A nanobody against the thiamine biosynthesis protein ThiS

An arginine near the C terminus of ThiS, a thiamine biosynthesis protein from Bacteroidota, puts a positive charge at one edge of the site considered here. Beside it, strands and a helix present a mixture of nonpolar and polar side chains.

The target sequence is: MEISINQQLTEIAENVSVQKLLSSLFSNPSKGIAIAINQSIIPKSQWEERILLPDDKVTLIRATQGG

The starting nanobody is: QWQLVESGGGLVQAGGSLRLSCTASGFTHMILEMGWYRQTAGNEREWVALIDNWLGPRYADSVKGRFTISRDNAKNTVYLQMNSLKPEDTAVYYCTATAMDLIRERKRTYWGQGTPVTVSS

Computed backbone of the complex, before any changes:
């Protein structure tokens, strides 16, 4: 299925959670990474539960970098 | 067909500066990271600098404070500004891009043809 990640169209497998996606992209996703889907922030507590859907618009955001 | 097109190499005196550029095109998987490696004759390729879209730039200790990597997402181009060049920086500099196939969960690193940099004393 197809989603966009930071405006880049990307093919992913079905039944992929936010946690799985972030673990595929980064070795330590909980540090300094926030994620929004369709303009809604997905809290870290929901990363294992939130399954990506076709045409989801994912935005990866640097959280706080100053400290 | 994917391409990595490098430019900006050449000959410079020690203490001088060069700016390398590399433009990526034709990639069908998500590019996670771009950057530069270098190789001197008879040695393995050595990491120089990498930049990804989320965590920003990272540098080898040997170039920290002298080299700066940046990215222009609109042009899909990465730059390496090399200041205070030393003779030991003499190498062929290779652009790299790492793309992720999220279906197969496989990363691949792609390499440019290389651009020679010579720093004379």
């Amino acid at each position: 299925m197809e989603i966009s990640i930071n405006q880049q169209l990307t093919e992913i497998a079905e039944n992929v959670s936010v946690q799985k996606l972030l673990s595929s992209l980064f070795s330590n996703p909980s540090k300094g990474i926030a994620i929004a889907i369709n303009q809604s922030i997905i809290p870290k507590s929901q990363w294992e539960e939130r399954i990506l859907l076709p045409d989801d618009k994912v935005t990866l955001i640097r959280a706080t970098q100053g400290g | 067909q994917w391409q990595l097109v490098e430019s900006g190499g050449g000959l410079v005196q020690a203490g001088g500066s060069l700016r390398l550029s590399c433009t990526a095109s034709g990639f069908t998987h998500m590019i996670l990271e771009m950057g530069w490696y270098r190789q001197t004759a008879g040695n393995e390729r050595e990491w120089v600098a990498l930049i990804d879209n989320w965590l920003g730039p990272r540098y080898a200790d040997s170039v920290k404070g002298r080299f700066t990597i940046s990215r222009d997402n609109a042009k899909n181009t990465v730059y390496l500004q090399m200041n205070s060049l030393k003779p030991e920086d003499t190498a062929v500099y290779y652009c790299t891009a790492t793309a992720m196939d999220l279906i197969r969960e496989r990363k691949r690193t792609y390499w440019g043809q290389g651009t020679p940099v010579t720093v004379s004393s």

All structures and outcomes here are predictions, with no binding measurements behind them. Residues are numbered sequentially along each chain, not by an antibody scheme.

In the starting model, Met30 of the binder's CDR1 loop rests against target Ile5 and Gln8. In CDR2, Trp54 lies on target Phe26, Ile33 and Leu60, while the loop's backbone hydrogen-bonds to the arginine, Arg62. In CDR3, Leu102 meets target Thr10, Ile12, Leu21 and Leu25, Ile103 covers target Glu11 and Ile12, and Glu105 forms a salt bridge with target Lys20.

The first mutant has proline in place of binder Ile103 and matches the start in silico. Proline keeps the contact with target Glu11 but gives up Ile12, and the nanobody shifts. Binder Met30 and Leu102 lose some packing, while Trp54 reaches target Ile5 and Asn6, and binder Asp52 pairs with target Arg62. Gains and losses may cancel, and isoleucine stays.

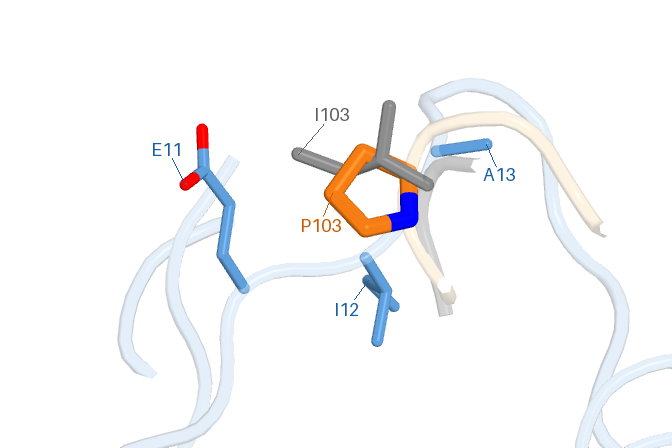
Proline (orange) in place of binder Ile103 (gray), with target Glu11, Ile12 and Ala13 in blue. The close-ups each come from a single predicted structure, whose polar contacts are dashed; the text follows the consensus of the predictions, so the two can differ.

Glutamate in place of binder Ile103 is predicted to be harmful. The mutant cannot be placed reliably on the target, so its contacts are unknown. Plausibly, a carboxylate is repelled by target Glu11 and makes a poor partner for the nonpolar Ile12.

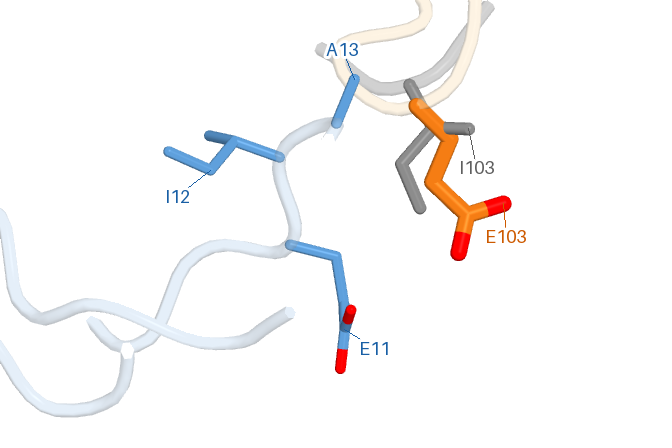
Glutamate in place of binder Ile103, with target Glu11, Ile12 and Ala13.

With glutamate in place of binder Lys107, the prediction is of a harmless change. The lysine only grazes target Ser24, and the glutamate finds no lasting partner, which may be why reversing the charge matters little. CDR1 picks up contacts with target Gln8 and Glu11, but the start remains the best design so far.

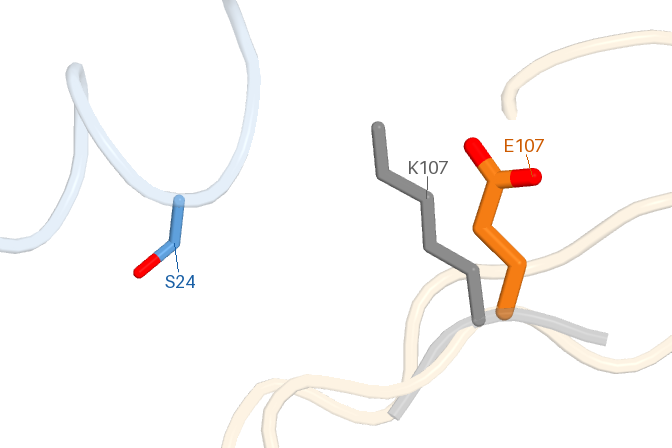
Glutamate in place of binder Lys107, with target Ser24.

A mutant with aspartate in place of binder Trp54 draws level with the start in silico, although its position on the target is uncertain. A small, charged side chain could hardly reproduce the indole's packing on target Phe26, Ile33 and Leu60, so the contacts do not explain the tie. It is weak evidence that tryptophan is dispensable, and Trp54 is retained.

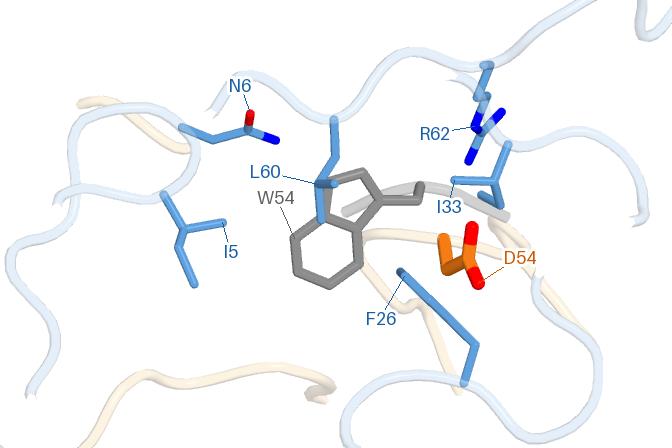
Aspartate in place of binder Trp54, laid onto the earlier pose, with target Phe26, Ile33, Leu60 and Arg62.

Leucine in place of binder Asn53 outperforms the start in silico and is carried forward. The asparagine brushes target Arg62, whereas the leucine has no persistent contact in this model. Over in CDR1, Thr28 gains a hydrogen bond with target Glu11, backbone to backbone. The benefit may therefore be indirect, arising from how the loops settle.

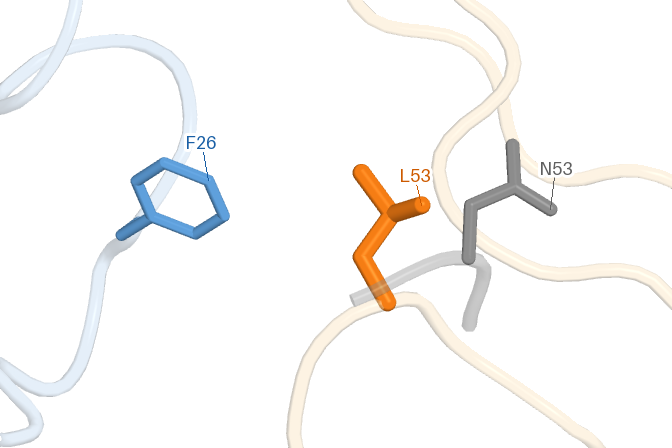
Leucine in place of binder Asn53, with target Phe26.

On this new background, arginine in place of binder Leu102 is predicted to be very harmful. The leucine sits among target Ile12, Leu21 and Leu25, where strand meets helix, and the mutant has no dependable docked arrangement. These hydrocarbon side chains probably cannot compensate a charged group for the water it would have to shed.

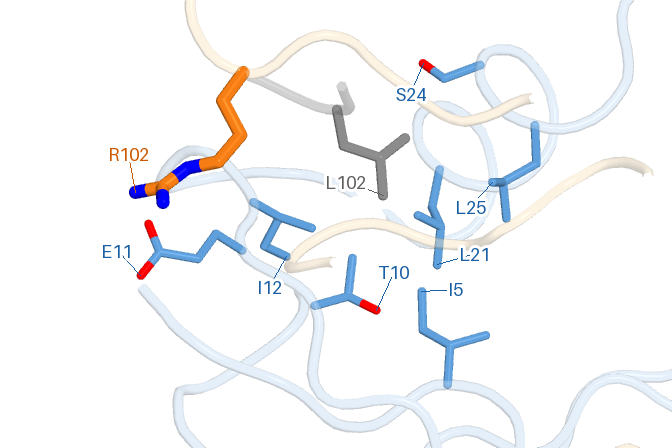
Arginine in place of binder Leu102, laid onto the earlier pose, with target Ile12, Leu21 and Leu25.

Glycine in place of binder Leu102 underperforms the best design so far by a wide margin in silico. Again no convincing complex emerges. Glycine brings neither charge nor bulk, so losing the leucine's packing appears costly in itself, though a more flexible loop could contribute. Leu102 stays.

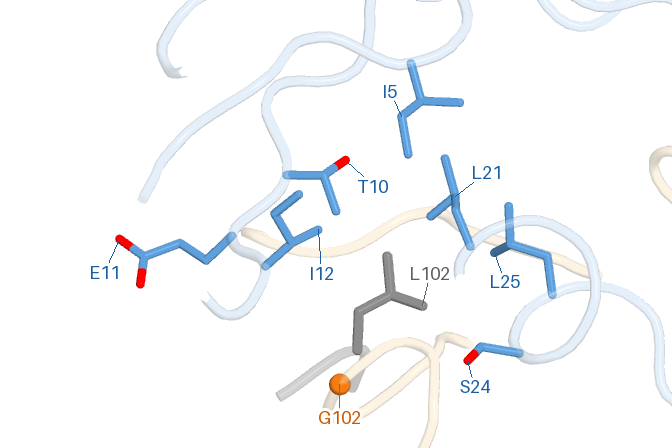
Glycine in place of binder Leu102, laid onto the earlier pose, with target Ile12, Leu21 and Leu25.

Leucine in place of binder Met30 is predicted to be helpful, and it joins Leu53 in the best design so far. Just before the replacement, methionine touches target Ile5 and Leu25. Leucine keeps both and adds Gln8. Its branched side chain may fit this mostly nonpolar surface more closely, with less freedom of movement to lose on binding.

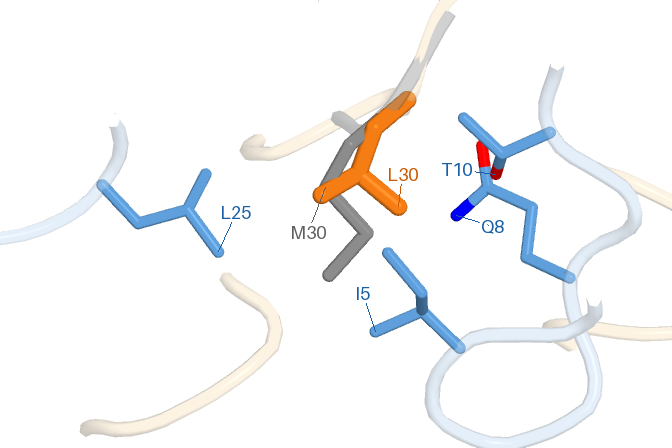
Leucine in place of binder Met30, with target Ile5, Gln8, Thr10 and Leu25.

The mutant with asparagine in place of binder Leu32 underperforms in silico and is set aside. Leucine makes only a glancing contact with target Leu25, and asparagine makes none that lasts. The larger losses lie nearby: binder Thr28 lets go of target Glu11, and binder Leu30 leaves target Leu25. This suggests that Leu32 supports the shape of CDR1.

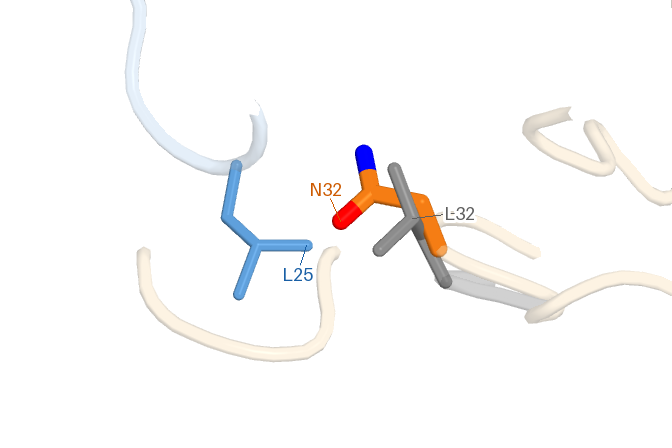
Asparagine in place of binder Leu32, with target Leu25.

Glutamine in place of binder Glu105 is predicted to be harmless. The salt bridge to target Lys20 gives way to a hydrogen bond with Ser24, one turn along the same helix, and the backbone of binder Leu30 gains a bond to target Thr10. The exchange seems even, and it is not carried forward.

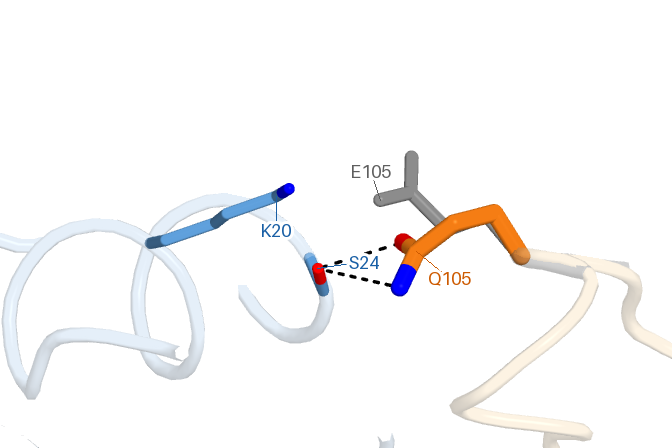
Glutamine in place of binder Glu105, with target Lys20 and Ser24.

Methionine in place of binder Glu105 keeps pace with the best design so far in silico. It trades the pairing with target Lys20 for packing against target Val16, while the binder's backbone adds hydrogen bonds to target Thr10 and Ala13. Glutamate stays, but its salt bridge appears replaceable, as is common for ion pairs exposed to water.

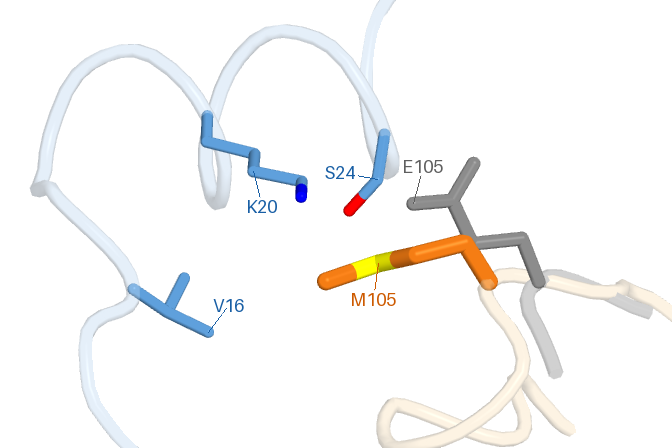
Methionine in place of binder Glu105, with target Val16, Lys20 and Ser24.

Arginine in place of binder Ile103 is a harmful replacement by prediction. Yet it forms a salt bridge with target Glu11 and lies against Ile12 and Ala13, while CDR1 adds backbone bonds to target Thr10. The contacts alone do not account for the result. Perhaps the ion pair fails to repay the cost of restraining and partly dehydrating a long, charged side chain.

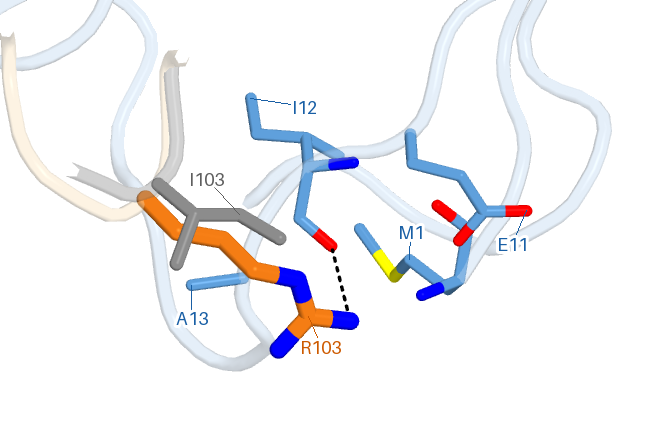
Arginine in place of binder Ile103, with target Glu11, Ile12 and Ala13.

With lysine in place of binder Leu30, the nanobody underperforms severely in silico. The leucine nestles against target Ile5, Gln8 and Leu25, whereas the mutant has no well-defined placement. A likely cause is the price of bringing a charged amine against two aliphatic side chains.

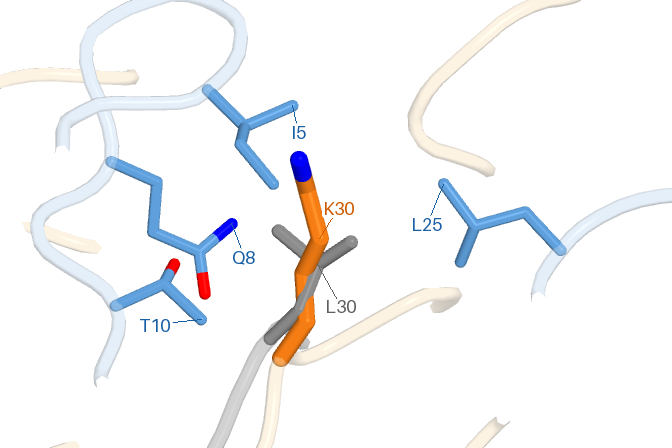
Lysine in place of binder Leu30, laid onto the earlier pose, with target Ile5, Gln8, Thr10 and Leu25.

Asparagine in place of binder Ile103 underperforms in silico. It touches target Ala13 and hydrogen-bonds to its backbone, but abandons Glu11 and Ile12. Binder Leu30 also exchanges target Leu25 for Thr10. With proline tolerated and glutamate, arginine and asparagine all disfavored, the position seems to prefer a nonpolar side chain, and Ile103 remains.

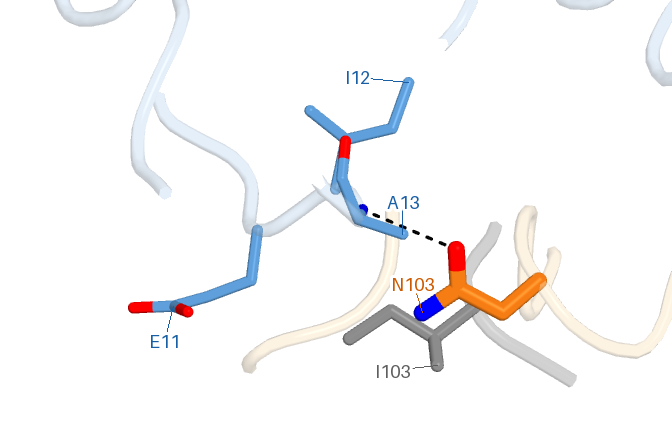
Asparagine in place of binder Ile103, with target Glu11, Ile12 and Ala13.

Threonine in place of binder Gly56 far outperforms the best design so far in silico and is kept. Glycine has no regular partner on the target, but threonine hydrogen-bonds to Arg62. Binder Asp52 now forms a salt bridge with the same arginine, and Trp54 gains packing on target Ile33 and a hydrogen bond to the backbone of target Leu60. The new hydroxyl and a more restricted backbone may together organize CDR2 around the arginine.

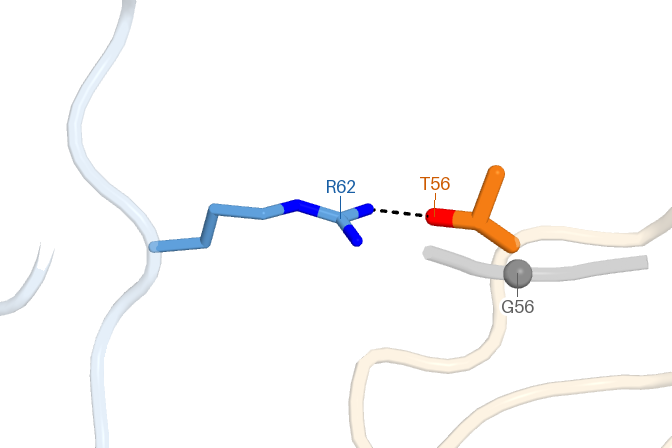
Threonine in place of binder Gly56, with target Arg62.

Tyrosine in place of binder Asp52 is predicted to be harmful and is not adopted. The salt bridge to target Arg62 disappears, as does the hydrogen bond from binder Thr56, while the ring merely skims target Phe26. Aspartate and threonine thus appear to hold the arginine jointly.

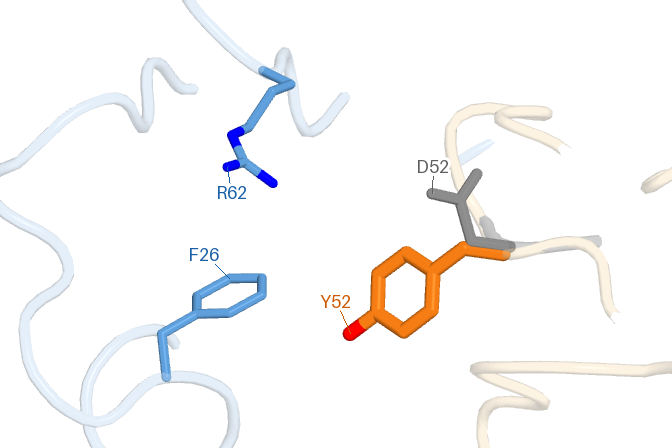
Tyrosine in place of binder Asp52, with target Phe26 and Arg62.

Phenylalanine in place of binder Leu30 is predicted to be harmless. The ring meets the same target residues, Ile5, Gln8 and Leu25, so there seems to be room for a larger nonpolar group. CDR2 gains packing on target Phe26 and Ile61 but loses its packing on Asn6, its salt bridge to Arg62 and its hydrogen bond to Leu60. Leucine is retained.

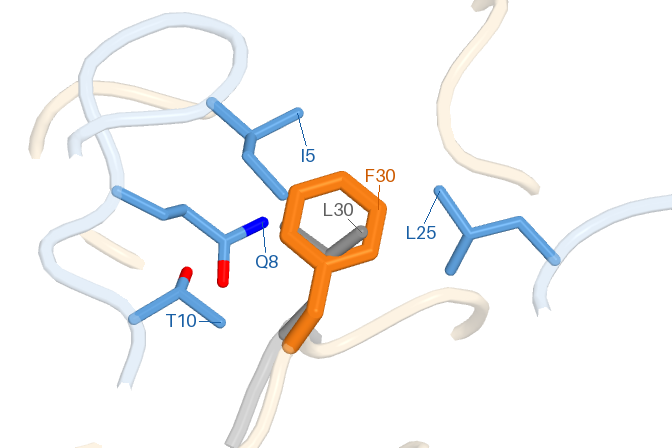
Phenylalanine in place of binder Leu30, with target Ile5, Gln8, Thr10 and Leu25.

The best design overall has leucine in place of Met30, leucine in place of Asn53 and threonine in place of Gly56. It greatly outperforms the start in silico, and its interface is modelled with confidence.

Its sequence is: QWQLVESGGGLVQAGGSLRLSCTASGFTHLILEMGWYRQTAGNEREWVALIDLWLTPRYADSVKGRFTISRDNAKNTVYLQMNSLKPEDTAVYYCTATAMDLIRERKRTYWGQGTPVTVSS

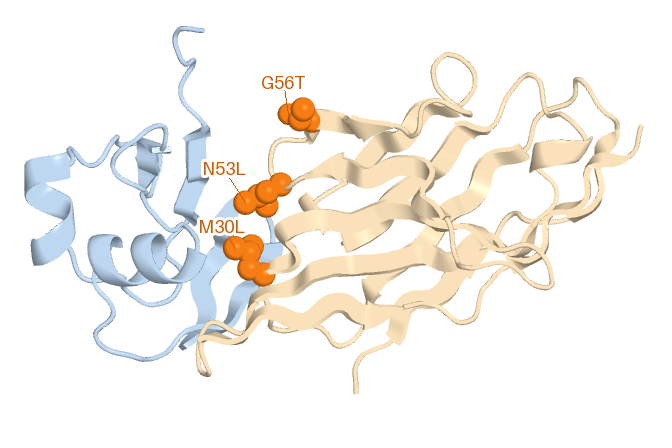
The final complex, with the target pale blue, the binder pale orange and the side chains that differ from the start as orange spheres.

The predictions favor a binder that covers the target's aliphatic surface with nonpolar side chains. That means leucine at binder position 102 against target Ile12, Leu21 and Leu25, leucine or phenylalanine at 30 against target Ile5, Gln8 and Leu25, and isoleucine at 103, where proline is also tolerated. Target Arg62 is best met by short polar partners, binder Asp52 and Thr56. Binder Leu32 and Leu53 are favored too, perhaps indirectly. Binder Trp54 makes broad contact, though the need for it is unsettled, and positions 105 and 107 accept the replacements tried.

The predictions argue against a positive charge at binder position 30 or 102, glycine at 102, charged or polar side chains at 103, asparagine at 32 and tyrosine at 52. On this target, they favor polar contacts gathered around Arg62 over those gained at the expense of nonpolar packing.